# Shaping a minibinder for a PilT domain protein

The target is a PilT domain protein from Geodermatophilaceae, and the sequence used here may be just one domain of it. Its binding site is mostly helical, with nonpolar side chains accompanied by histidines and arginines.

Target sequence: MRVLLDTHALVWAATTPERLGSGADVLADADVRLVSAVSIWELAIKQHLGKLSVGSDVRVWTRRVTSELVLDHLPVTADHAAAVEHLPDVHRDPFDRLLVAQAVAEGAVLLTADDRLTAYGDVVRLVG

Starting minibinder, 87 residues: GVEEFKKEMKEKFEEAGKELGLSEDEFDEFYEDFEKQFEAELEILLDFMEEQNASEEEQEVYFFFFEQYAEMLFEDEAEEWLEEKNS

Binder helix 2 lies along target A37, I40, W41, A44, I45 and H48, and reaches R59. Helix 3 also touches target W41, covers V76, A81, V84 and L98, and meets the stretch from R92 to F95.

All structures and changes in binding described here are predictions, not measurements. Each design is built from the best one so far, called the parent sequence, and compared with it.

## Helix 3, from its end to its middle

Design 1 makes the change E71I, which is predicted to be harmless. Neither the glutamate nor the isoleucine keeps hold of the target, which probably explains why removing the charge matters so little. Binder F65 picks up a contact with target P94, without evident benefit, and the parent sequence stays.

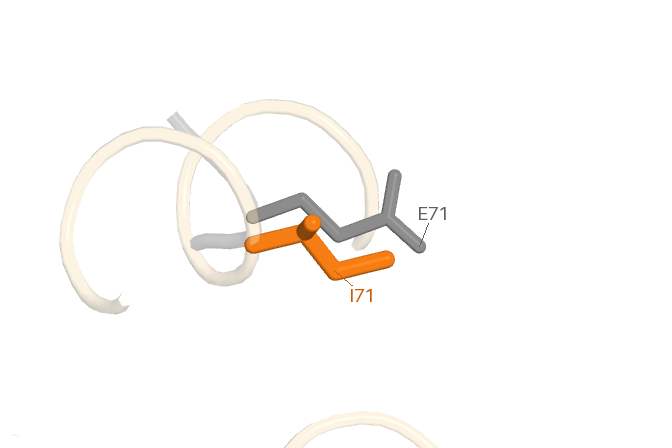
E71I is shown with the old side chain in gray and the new in orange, while target residues, blue in other close-ups, are too distant to appear. Only one of the repeated predictions is pictured each time, with dashes for its possible hydrogen bonds; the discussion ignores those that don't recur across predictions.

In design 2, D76E is also predicted to be harmless. The aspartate forms a salt bridge with target R92, which the longer glutamate loses, while binder F65 again reaches target P94. That bridge seems dispensable, perhaps because binder E75 also pairs with the arginine. The change is not kept.

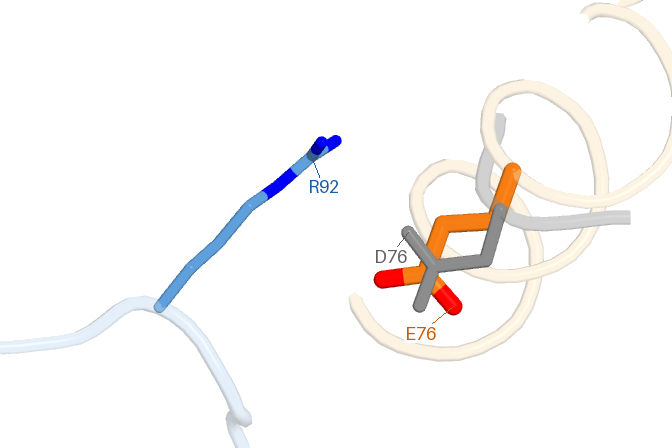
Binder change D76E is shown with target R92.

Design 3 combines F65Y and M72Q, and the pair is predicted to be harmful. In the parent sequence, F65 nestles among target A81, V84 and L98, while M72 lies against target R92, D93 and P94. The new binder cannot be placed reliably. Both changes add polar groups that may be costly to bury, but their effects cannot be separated, and both are dropped.

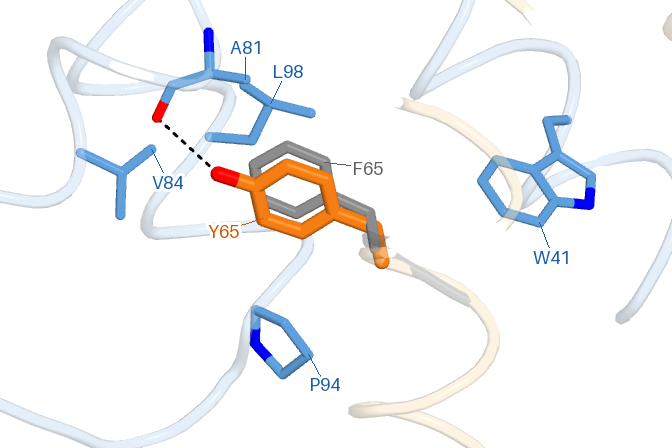
Binder change F65Y appears among target W41, A81, V84, P94 and L98.

## The glutamates of helices 2 and 3

Reversing two charges on helix 2, with E41R and E51R, is predicted to be harmful in design 4. Binder E41 originally rests against target I45, and binder E51 forms a salt bridge with target R59. No dependable arrangement emerges for the new complex. Repulsion between binder R51 and target R59 is a plausible cause, though E41R may contribute. The parent sequence stands.

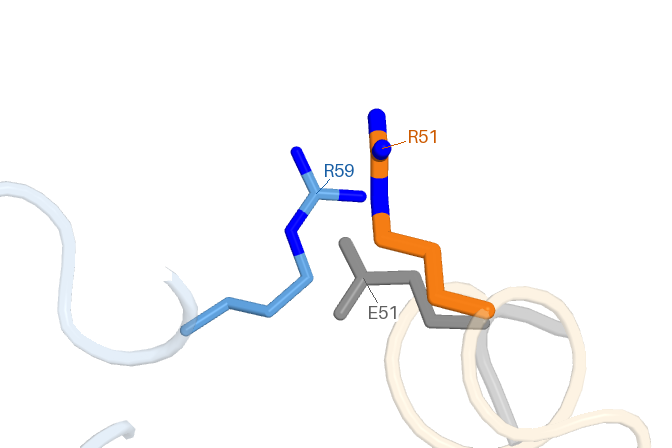
Binder change E51R is shown beside target R59.

Design 5 carries E58Q, early in helix 3, and is predicted to be helpful. The glutamate only grazes target V76, whereas the glutamine makes a hydrogen bond to its backbone. An amide can donate a hydrogen bond as well as accept one, and is cheaper to pull out of water than a carboxylate, so it probably suits this loop better. E58Q joins the parent sequence.

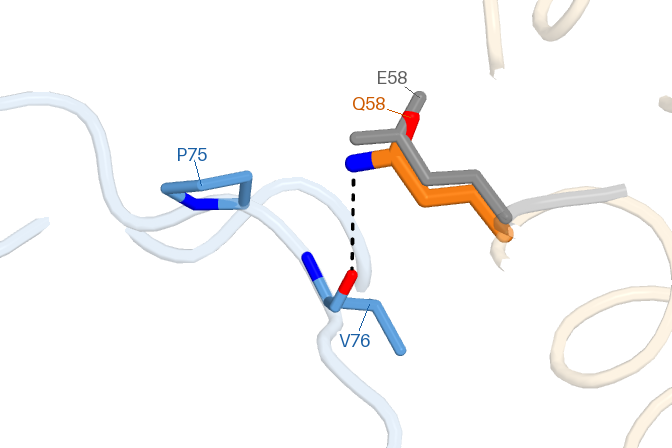
Binder change E58Q appears with target P75 and V76.

## The aromatic center of the interface

F48Y and F65Y, in design 6, are predicted to be very harmful. Binder F48, on helix 2, sits against target A37, I40 and W41, while binder F65 occupies the nonpolar patch around target V84. With a hydroxyl on each ring, the binder has no convincing placement. F65Y has now appeared in two harmful pairs, making it a suspect without isolating it. Neither change is kept.

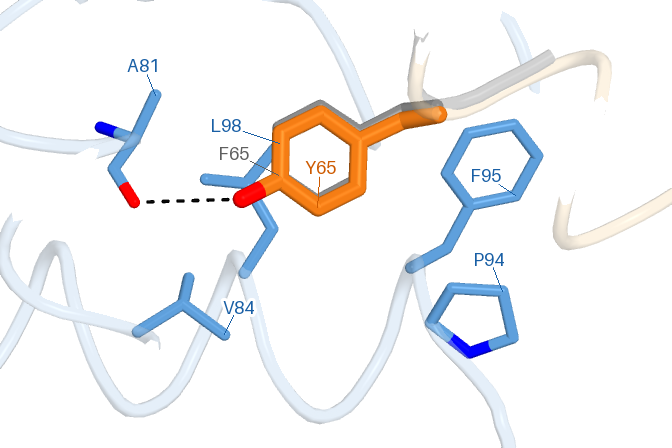
Binder change F65Y is shown with target A81, V84, P94, F95 and L98.

Design 7, with Y69L and D76E on helix 3, is predicted to be very harmful too. The parent sequence sets Y69 against target F95 and pairs D76 with target R92, but the new binder's position is uncertain. Since D76E alone made little difference earlier, Y69L is the likelier cause: leucine may lack the reach and flat surface to meet the target's ring. The pair is discarded.

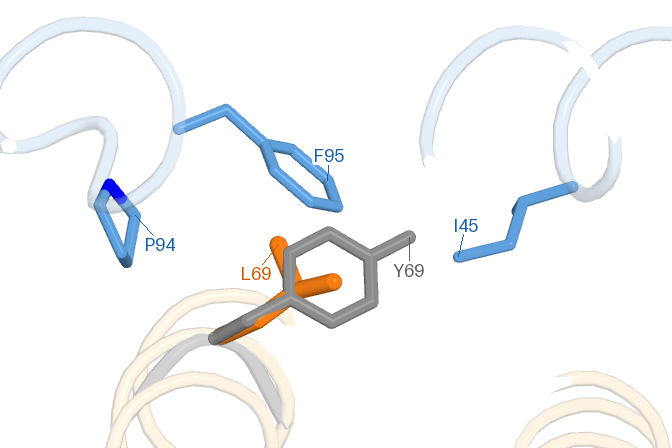
Binder change Y69L appears near target I45, P94 and F95.

Design 8 brings E41T and F48H to helix 2, a combination predicted to be very helpful. The short threonine only brushes target I45, where the glutamate made fuller contact. The histidine preserves the phenylalanine's contacts with target A37, I40 and W41, and adds a hydrogen bond to the A37 backbone.

Elsewhere, binder Q52 gains a hydrogen bond to target H73, and binder F65 and Y69 reach target W41 and I45, respectively. A compact ring with a polar partner may let both helices settle closer, although the credit belongs to the two changes together. Both are carried forward.

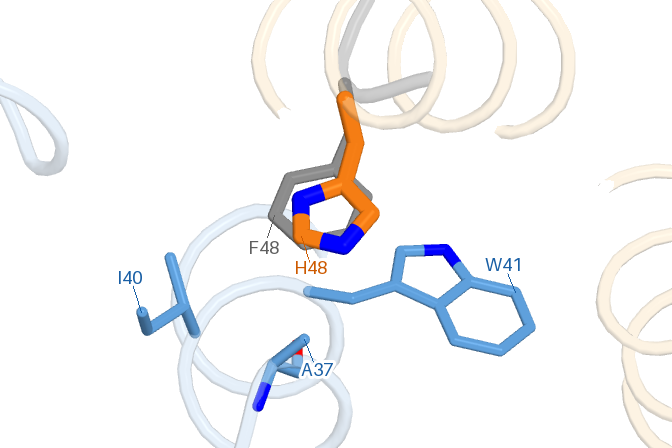
Binder change F48H is shown against target A37, I40 and W41.

## The binder's outer positions and the target's tryptophan

E39Q, the only change in design 9, is predicted to be harmless. This helix 2 position has no lasting contact with the target as either acid or amide, so its charge appears unimportant. The parent sequence keeps E39.

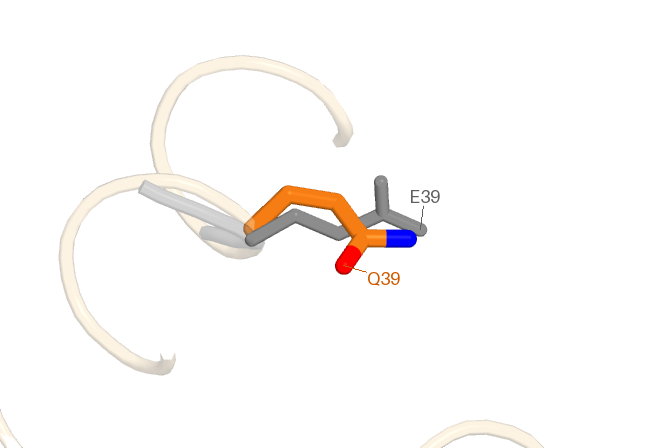
Binder change E39Q is shown with no target residue close enough to draw.

For design 10, F66Y and A70L on helix 3 are predicted to be helpful. The tyrosine leans on target W41 just as the phenylalanine does, and neither residue at binder position 70 engages the target. The contacts do not explain the gain. Leucine might support the binder's own fold, but that is conjecture. Both changes enter the parent sequence.

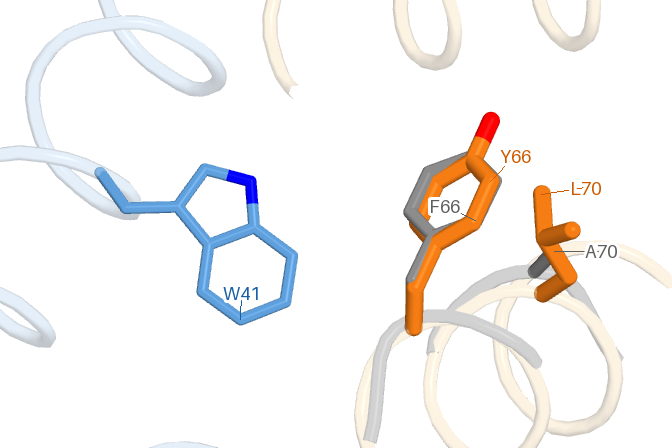
Binder changes F66Y and A70L appear with target W41.

Design 11 pairs E39Q with E79K, late in helix 3, and is predicted to be harmless. Neither position holds a target contact before or after, so making the binder less negative at these spots seems to offer little. The parent sequence is unchanged.

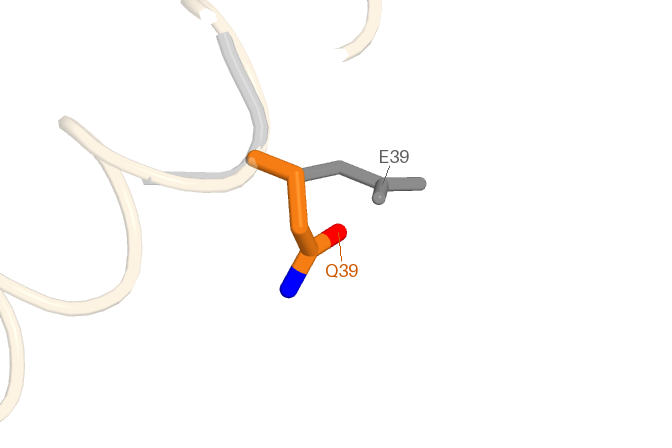
The view centers on binder change E39Q, with no target residue in range.

## Around target R59

Q37K and Q52E, on helix 2, are predicted to be helpful in design 12. The lysine touches target L49, as the glutamine it replaces does. Binder E52 retains the contact with target A37 and the hydrogen bond to target H73, and adds a salt bridge to target R59. Binder T41 also settles against target I45. The new charge pair is an appealing explanation, though Q52E is not tested alone. Both changes are adopted.

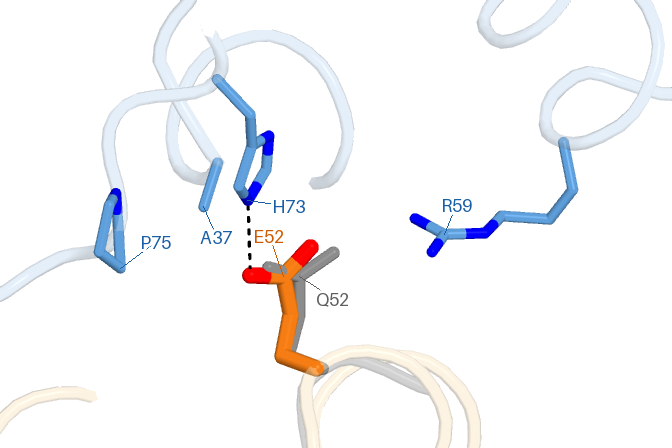
Binder change Q52E is shown with target A37, R59, H73 and P75.

Design 13 introduces L45I and E51W on the same helix, and the result is predicted to be very harmful. The isoleucine keeps the leucine's contact with target W41, and the tryptophan touches target I40 as well as the glutamate's partner, R59. The backbone of binder D47 gains a hydrogen bond to that arginine, but binder E52 loses touch with target A37. The bulky indole may displace its neighbors, or the beta-branched isoleucine may suit the helix poorly. Both are left behind.

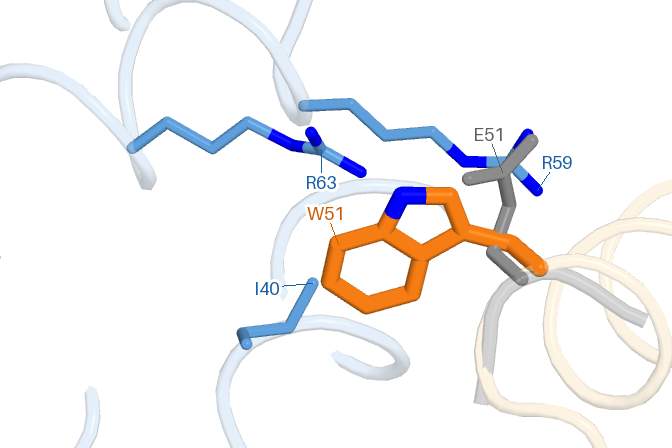
Binder change E51W appears beside target I40, R59 and R63.

## Along the target helix from A37 to L49

Together, H48Y and Y66R are predicted to be very harmful in design 14. At binder position 48, tyrosine still meets target I40 and W41, but gives up A37 and its backbone hydrogen bond for contacts with A44 and R59. The arginine at binder position 66 abandons target W41.

The effects spread: binder E52 loses target A37 and H73, and binder V61 loses target A78. New contacts, including a salt bridge from binder E51 to target R59, do not compensate. An oversized ring at one position and a missing ring at the other could each be responsible. The parent sequence remains.

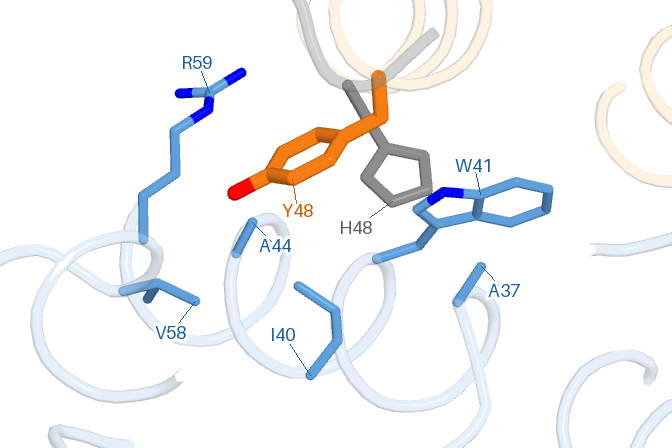
Binder change H48Y is shown among target A37, I40, W41, A44, V58 and R59.

Design 15 changes helix 2 with I44M, which is predicted to be harmful. Isoleucine fits against target A44, I45 and H48, while methionine misses A44. The branched side chain probably fills the space beside that small alanine better than a flexible, unbranched one. The binder keeps I44.

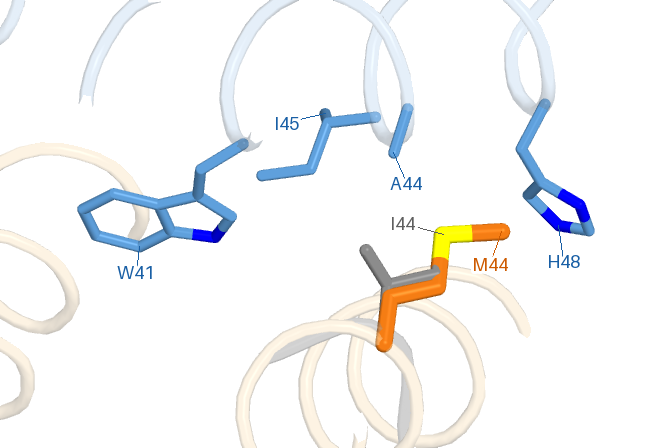
Binder change I44M appears with target W41, A44, I45 and H48.

In design 16, A40S on helix 2 and Y69W on helix 3 are predicted to be harmless. Serine keeps alanine's contact with target H48 and adds a hydrogen bond to it. Tryptophan keeps tyrosine's contacts with target I45 and F95 and extends to L49, while binder T41 slips off target I45. The gains and loss may cancel, and neither change is taken up.

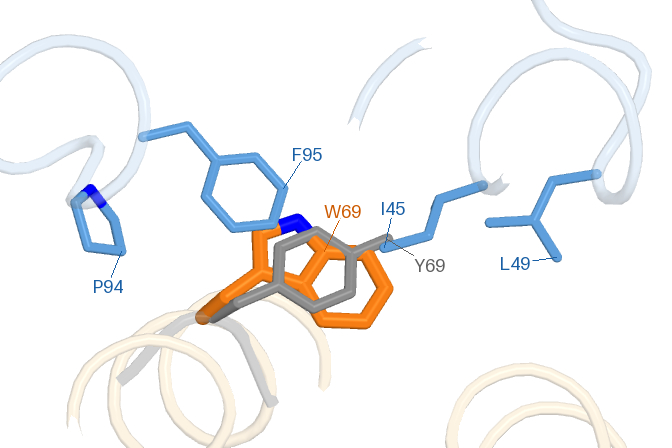
Binder change Y69W is shown with target I45, L49, P94 and F95.

## What the target wants from a binder

The best overall is design 12, carrying Q37K, E41T, F48H, Q52E, E58Q, F66Y and A70L. It is predicted to bind far better than the starting design, with a confidently modelled interface.

Final sequence: GVEEFKKEMKEKFEEAGKELGLSEDEFDEFYEDFEKKFEATLEILLDHMEEENASEEQQEVYFFFYEQYLEMLFEDEAEEWLEEKNS

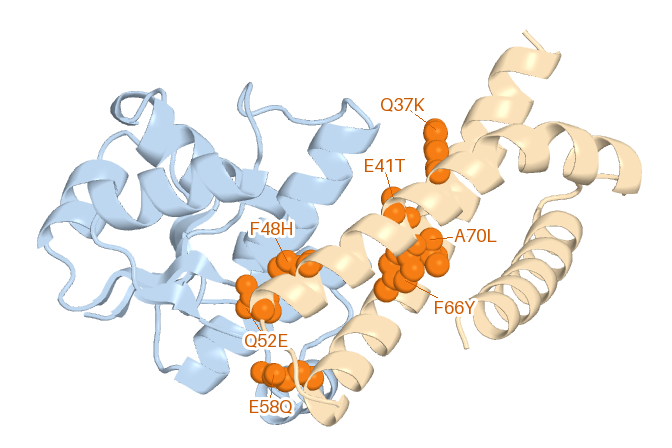
The whole final complex shows the target in pale blue and the binder in pale orange, with side chains that differ from the start as orange spheres.

The predictions favor a largely nonpolar core around target W41, supplied by binder L45, Y62, F65 and Y66. They prefer isoleucine to methionine at binder position 44, and seem to want a large aromatic at 69, where tyrosine or tryptophan meets target F95.

Around that core, the favored designs give polar side chains specific partners. Binder H48 bonds to the backbone of target A37, binder Q58 to that of target V76, and binder E52 to target R59 and H73. Of these, only Q58 is shown to help the prediction on its own.

The predictions argue against tyrosine at binder positions 48 and 65, leucine at 69, arginine at 66, and arginine or tryptophan at 51, although each warning comes from a paired change. Altering charges away from the interface, at binder positions 39, 71 and 79, brings no predicted gain.